# Replacements in a nanobody against a KTSC domain protein

The surface this nanobody covers is mostly loop and strand, with a little helix at its edge and the target's C-terminal tail alongside. The target is a KTSC domain-containing protein from Pseudomonadota. Every structure and binding effect below is a computed estimate, and none has been measured.

Target sequence: MMQAEATMWCDLIQTLGKSMDMIRVTSSAISAIGYDPASMRMKIQFVQGHTYDFCGVPSHVFQGLRDAGSQGRYYNDHIRDRYQC

Starting nanobody: EVQLVESGGGLVEAGGSLRLSCVASGLTLRTANLAWFRQVPGQEREFVSHISAIDGSTYYADSVKGRFTISRDNAKNAMYLQMNELKPDDTAVYYCAAFVPRRYATSSNPRGDFWGQGTQVTVSS

Co-folded model of the target and the binder:
């Protein structure tokens, strides 16, 4: 069925001038994700509330996470242990 | 202490070629995610090209695909950007970057994001 998530945009959450825009996702494990292409930094906020930083992430990896049918599975297959700073 | 030093920038005619070099000290590039970025004053830094630490695969921004080639020489601990068919729109300061993930960090290869100071590339029409 559908899925209308694609809610890529954080609700105008603005904290600091260099803050990363976070996108809420529908996932049992991940609550939000964000990416800064100018620094190749990615953040993943897990449902448990912790937010982890990932470094050197190519944009297509972030796009894959954003567009995945299962963000948790995509994380385990393509991100875990590869980019965490 | 980690340093990344870019070289090879300069003035070149449109249609010409340049090869940028990035030599690292205090850091082993073999196990880092590596990238080139560029920045024009007044604009945000723009991704140019990337080599993945895990499998060596390469990725390019659409604006440079087919014209630029990123490579790495592990013996020289260096990364390169071959830039062909240069256009005035390629004029920018070019930065090399190395991202050492926790997985590959050791006491002699610190984790983190490391950036060079940049080298100017100017393409005249």

Numbering runs sequentially along each chain, without an antibody scheme. Each trial replaces binder residues in the template, the best design so far, and is compared with it.

## Trial 1: F99Y and P101E

Both positions lie in CDR3, where F99 packs against target M40, C55 and G56, and P101 against target Y83. The predicted call is reduced binding. No reliable pose emerges. A hydroxyl may be awkward in a nonpolar contact, or losing proline may loosen the loop.

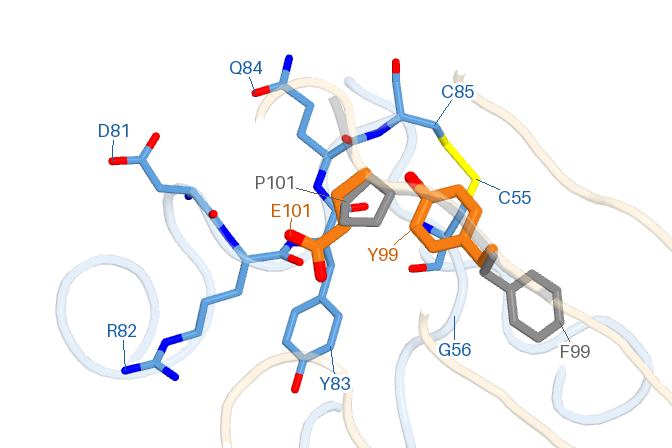
F99Y and P101E on the template's pose near target C55, G56 and Y83, with old side chains gray, new ones orange and target residues blue. Throughout, dashed lines are the polar contacts of just the one model drawn; only those that persist from model to model count as bonds in the text.

## Trial 2: Y59G and D113L

Y59 in CDR2 rests on target P58 and H60, hydrogen bonding to the latter, while D113 in CDR3 forms a salt bridge with target R41. In a word, the prediction is worse. The variant cannot be placed confidently. Glycine has no ring to pack and leucine no charge to pair, so either could be responsible.

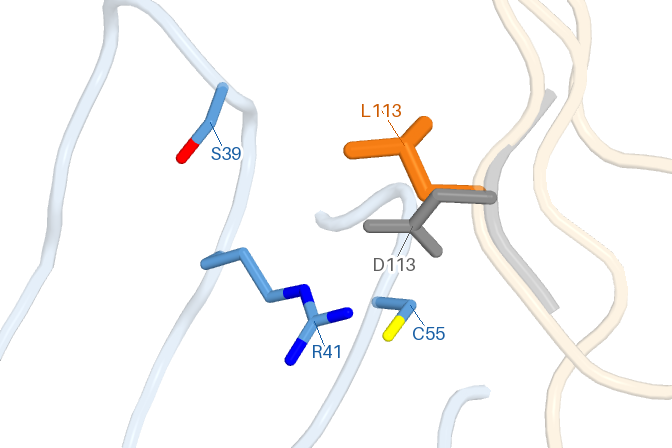
D113L on the template's pose, beside target S39, R41 and C55.

## Trial 3: N33L and Y59T

N33 in CDR1 leans on target Y83, and Y59 covers target P58 and H60. With this pair, modelled binding drops. The pose is uncertain. Threonine may be too short to stand in for tyrosine, though leucine could share the blame.

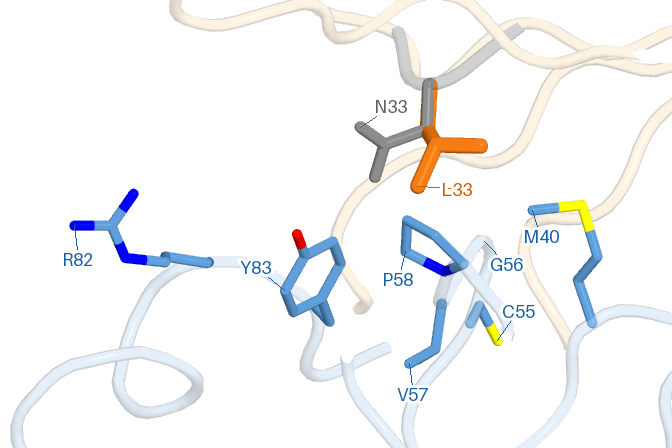
N33L on the template's pose, near target G56, R82 and Y83.

## Trial 4: R103K and D113E

In CDR3, R103 hydrogen bonds to the backbone of target D81, and D113 pairs with target R41. The predicted call is enhanced binding, and both replacements enter the template.

K103 packs against D81 and forms a salt bridge with it, while E113 keeps the bridge to R41. Both charges are preserved, so the gain probably comes from how they are positioned, though neither replacement can be credited alone.

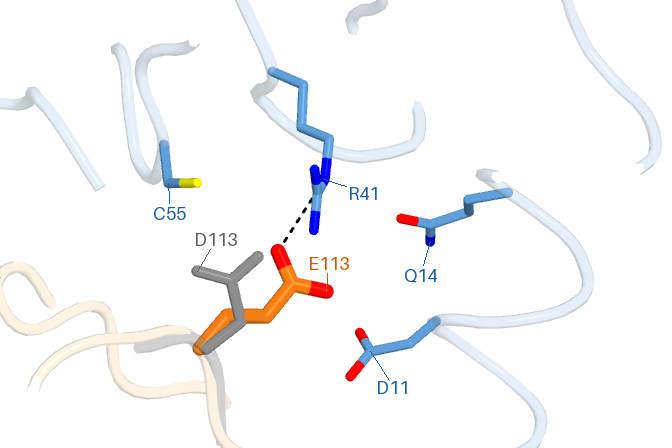
D113E near target R41 and C55, with the old binder laid onto the new pose.

## Trial 5: H50W and S52G

In CDR2, H50 packs against target M40 and P58, and S52 only grazes target Y83. The one-word forecast is better, and both replacements carry forward.

W50 keeps the packing and adds a hydrogen bond to the backbone of target G56; G52 makes no lasting contact. Tryptophan plausibly suits this spot by combining a broad nonpolar face with an NH donor, although glycine may also contribute.

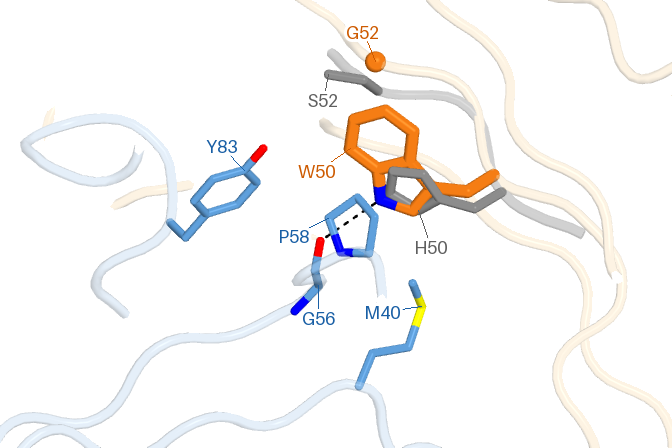
H50W and S52G with target M40, G56, P58 and Y83.

## Trial 6: E113Q

E113 holds the salt bridge to target R41. With glutamine there, computed binding falls. Q113 merely brushes target S39, R41 and C55. Glutamine is nearly glutamate's shape but neutral, so this is good evidence that the charge matters.

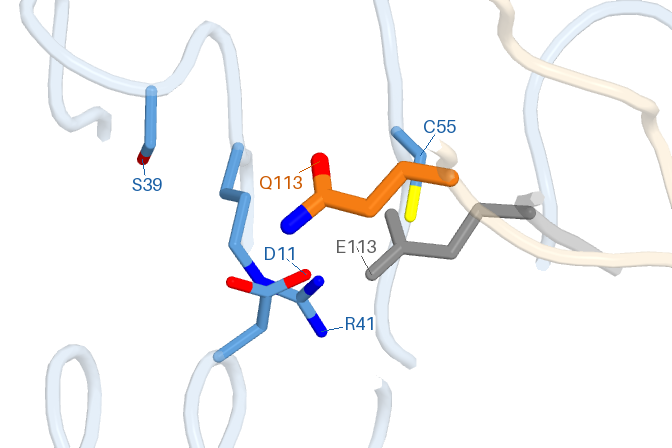
E113Q beside target S39, R41 and C55.

## Trial 7: Y59R and E113Y

In this template Y59 packs on target P58 and H60 without its earlier hydrogen bond, and E113 pairs with target R41. The predicted call is sharply reduced binding. No dependable pose appears. The lost charge at 113 probably hurts again, and flexible arginine may substitute poorly for a ring.

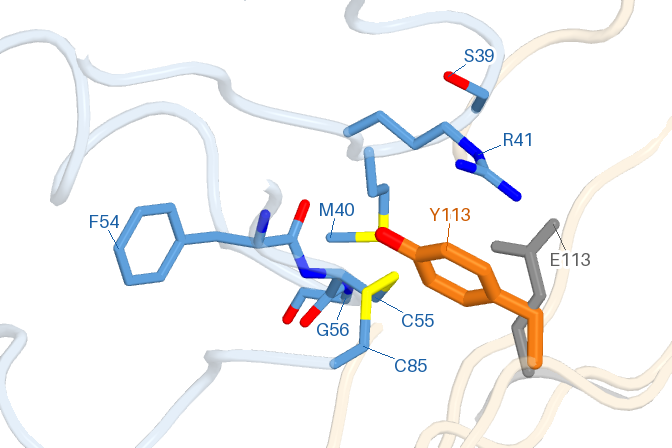
E113Y on the template's pose, near target S39, R41 and C55.

## Trial 8: W50H and E113Q

W50 contacts target M40, P58 and the G56 backbone, while E113 bridges to target R41. In brief, the prediction is much worse, with no trustworthy pose. E113Q alone costs less on the same template, which suggests that tryptophan at 50 has value of its own.

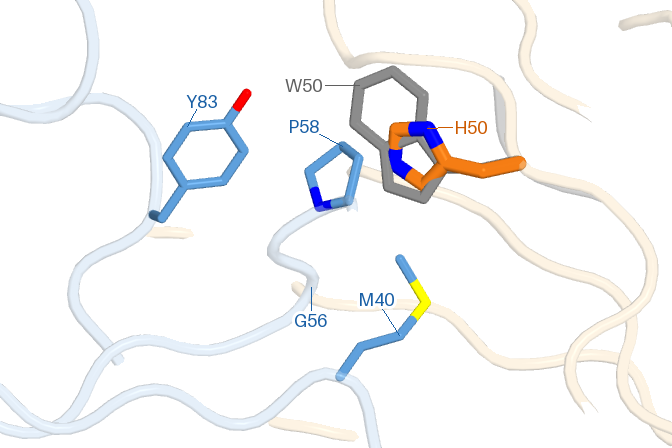
W50H with target M40, G56, P58 and Y83.

## Trial 9: P101H

P101 now lies against target R82. With histidine, modelled binding drops steeply. The binder has no well-defined placement. Proline restricts the backbone and may hold CDR3 in shape, a role that neither histidine nor the earlier glutamate could fill.

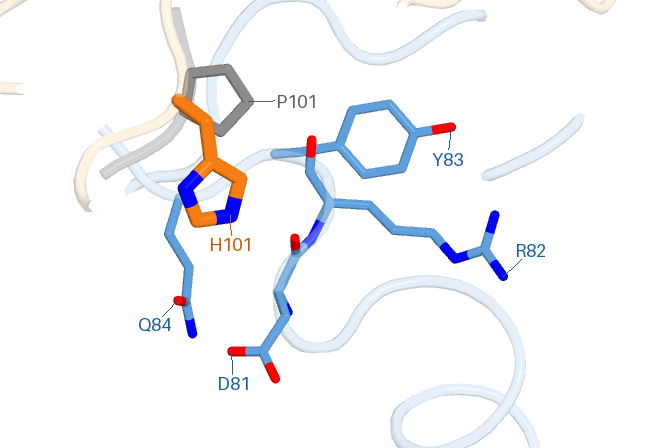
P101H beside target D81 through Q84.

## Trial 10: W50P and K103L

W50 covers target M40 and P58 and bonds to the G56 backbone; K103 pairs with target D81. The predicted call is greatly weakened binding. The pose is unresolved. Proline lacks tryptophan's ring system and donor, and leucine lacks lysine's charge, so both are suspects.

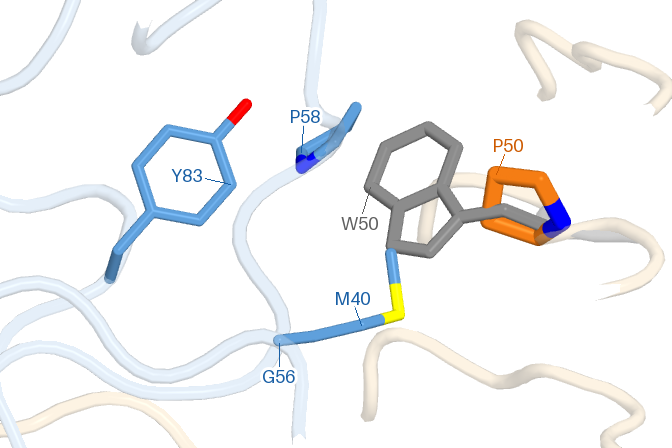
W50P on the template's pose, near target M40, G56 and P58.

## Trial 11: R111S

R111 in CDR3 hydrogen bonds to the backbone of the target's last residue, C85. Summed up, the prediction is better, and S111 joins the template. Serine makes no persistent contact with the target, so the contacts do not explain the gain. A modelled hydrogen bond is not always worth keeping.

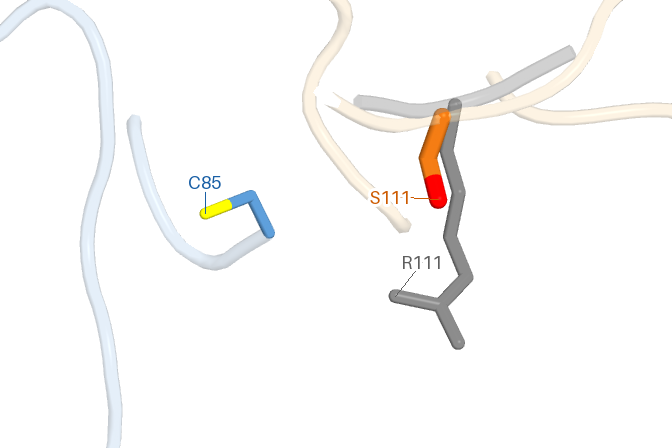
R111S near target C85.

## Trial 12: F99W

F99 sits against target M40, C55 and G56. With tryptophan, computed binding falls a long way.

W99 touches the same residues, and K103 gains a backbone hydrogen bond with target Q84, but Y59 loses its packing on target P58. The larger ring may shift the binder in a site better sized for phenylalanine.

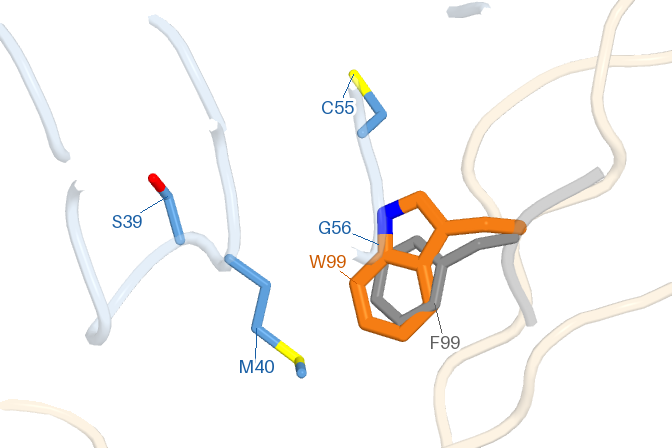
F99W at target M40, C55 and G56, with the old binder laid onto the new pose.

## Trial 13: Y59Q and K103N

Y59 packs on target P58 and H60, and K103 forms its salt bridge with target D81. The predicted call is much reduced binding.

Binder Q59 hydrogen bonds to target S59 and H60. N103 packs on D81 and bonds to its backbone, and P101 picks up target Y83. These contacts apparently cannot make up for losing the ring packing, the charge pair, or both.

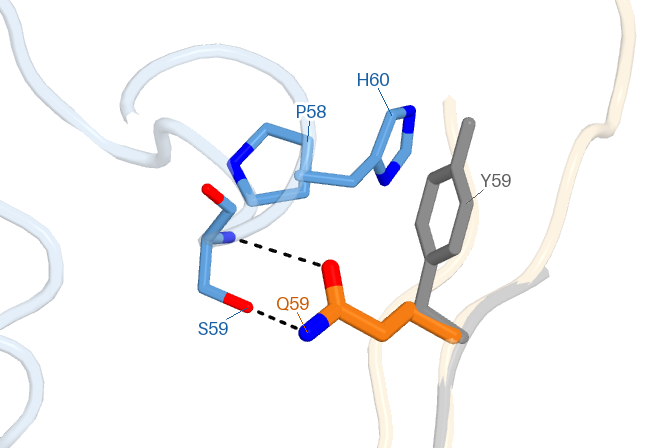
Y59Q near target P58, S59 and H60, with the old binder laid onto the new pose.

## Trial 14: R102P and G112T

In CDR3, R102 now packs along target Q84 and C85, bonding backbone to backbone with Q84 and also to the backbone of C85. G112 just skims C85. The short verdict is a far worse prediction, without a credible pose. Proline has neither a backbone NH nor arginine's reach, and threonine may crowd the space glycine leaves.

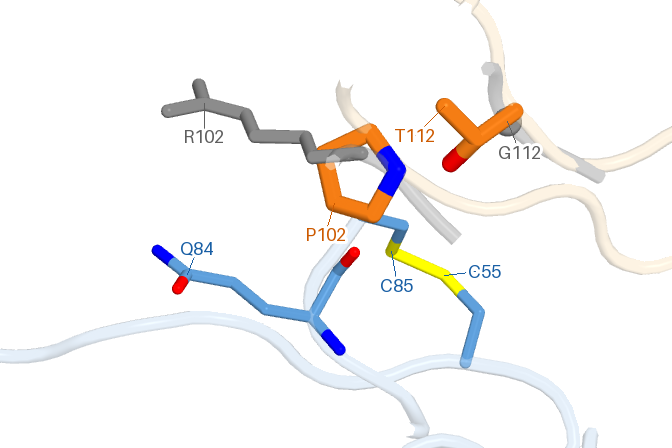
R102P and G112T on the template's pose, near target C55, Q84 and C85.

## Trial 15: Y59L and F99L

Y59 lies on target P58 and H60, and F99 on target M40, C55 and G56. With leucine at both, modelled binding plunges. No convincing pose is found. Nonpolar character alone seems insufficient, and at least one site may need a flat ring.

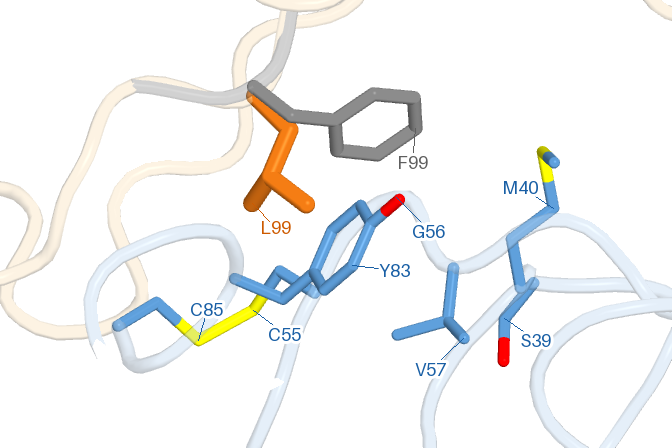
F99L on the template's pose, near target M40, C55 and G56.

## Trial 16: N33Y and Y59T

N33 now only grazes target R82 and Y83, while Y59 packs on target P58 and H60. The predicted call is a large loss of binding, and the placement is unreliable. Y59T also appears in trial 3, making it a common suspect, but added bulk at 33 could matter too.

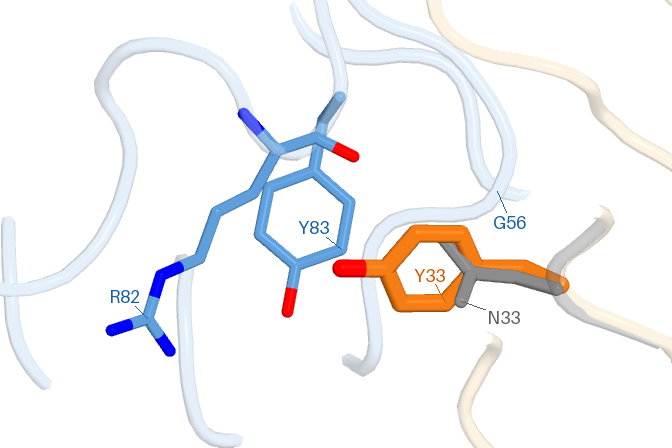
N33Y on the template's pose, near target G56, R82 and Y83.

## Trial 17: K103R and G112I

K103 pairs with target D81, and G112 lightly touches target C85. In short, the forecast is far worse, with no settled pose. Arginine keeps the charge and is tolerated in the starting design, so bulky isoleucine is the likelier cause, though it is not tested alone.

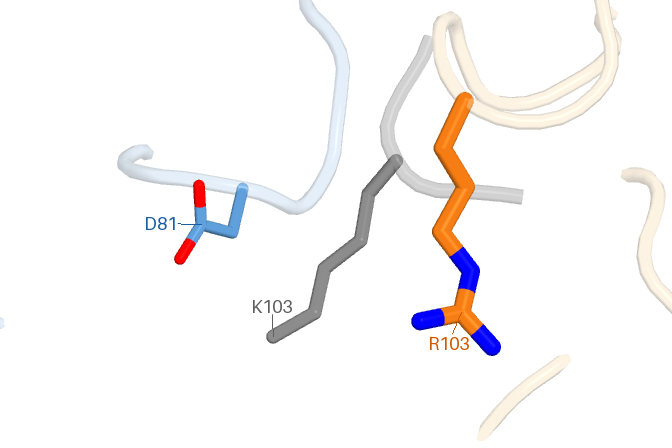
K103R on the template's pose, beside target D81.

## Trial 18: Y59R and F99D

The rings of Y59 and F99 cover target P58 and H60, and target M40, C55 and G56, respectively. With charges in their place, computed binding drops heavily. The pose is again uncertain. Aspartate against a nonpolar patch would give up water without gaining a partner, which may compound the loss of tyrosine.

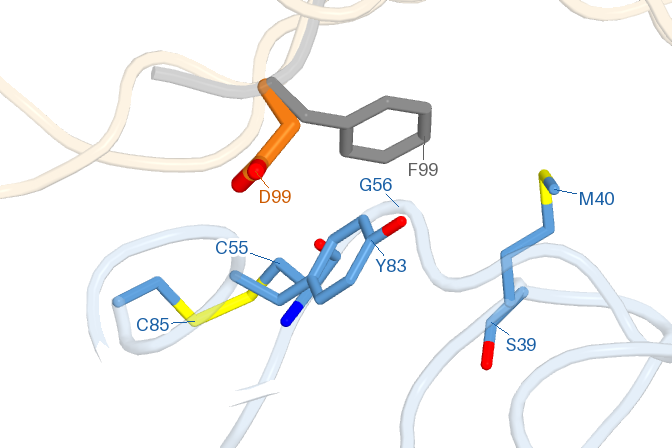
F99D on the template's pose, near target M40, C55 and G56.

## Trial 19: R102N

R102 packs and hydrogen bonds along target Q84 and C85. The predicted call is strongly reduced binding, with no secure pose. Asparagine could still make backbone hydrogen bonds, so arginine's side chain probably matters, through its length or its charge near the target's C-terminus.

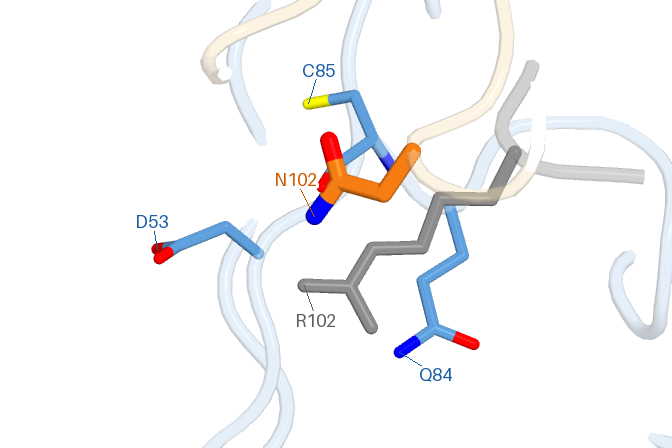
R102N on the template's pose, near target D53, Q84 and C85.

## What this target wants

The best design comes from trial 11 and carries H50W, S52G, R103K, R111S and D113E. It is predicted to bind far better than the start, with moderate confidence in the modelled interface.

Final nanobody: EVQLVESGGGLVEAGGSLRLSCVASGLTLRTANLAWFRQVPGQEREFVSWIGAIDGSTYYADSVKGRFTISRDNAKNAMYLQMNELKPDDTAVYYCAAFVPRKYATSSNPSGEFWGQGTQVTVSS

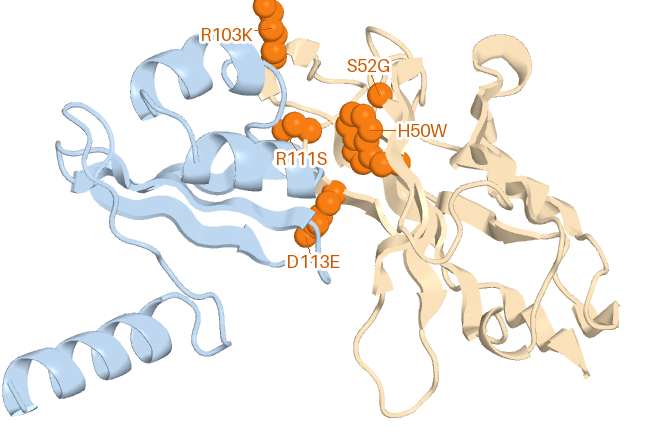
The whole final complex, with the target pale blue, the binder pale orange and side chains that differ from the start as orange spheres.

The predictions favor aromatic side chains around target M40, G56 and P58: tryptophan at binder position 50, phenylalanine at 99 and tyrosine at 59, although 59 is never changed alone. Framework F37 and F47 also pack on M40, and R45 bonds to the backbone of target A38, but these positions are untested.

Around that patch, the predictions favor an acid at 113 facing target R41 and, less certainly, lysine at 103 facing target D81. Along the target's tail they favor proline at 101 and arginine at 102, with serine preferred to arginine at 111.

They argue against neutralizing 113, enlarging the ring at 99, or replacing P101 or R102. On the weaker evidence of paired replacements, they also discourage giving up the rings at 59 and 99 or adding bulk at 33 and 112.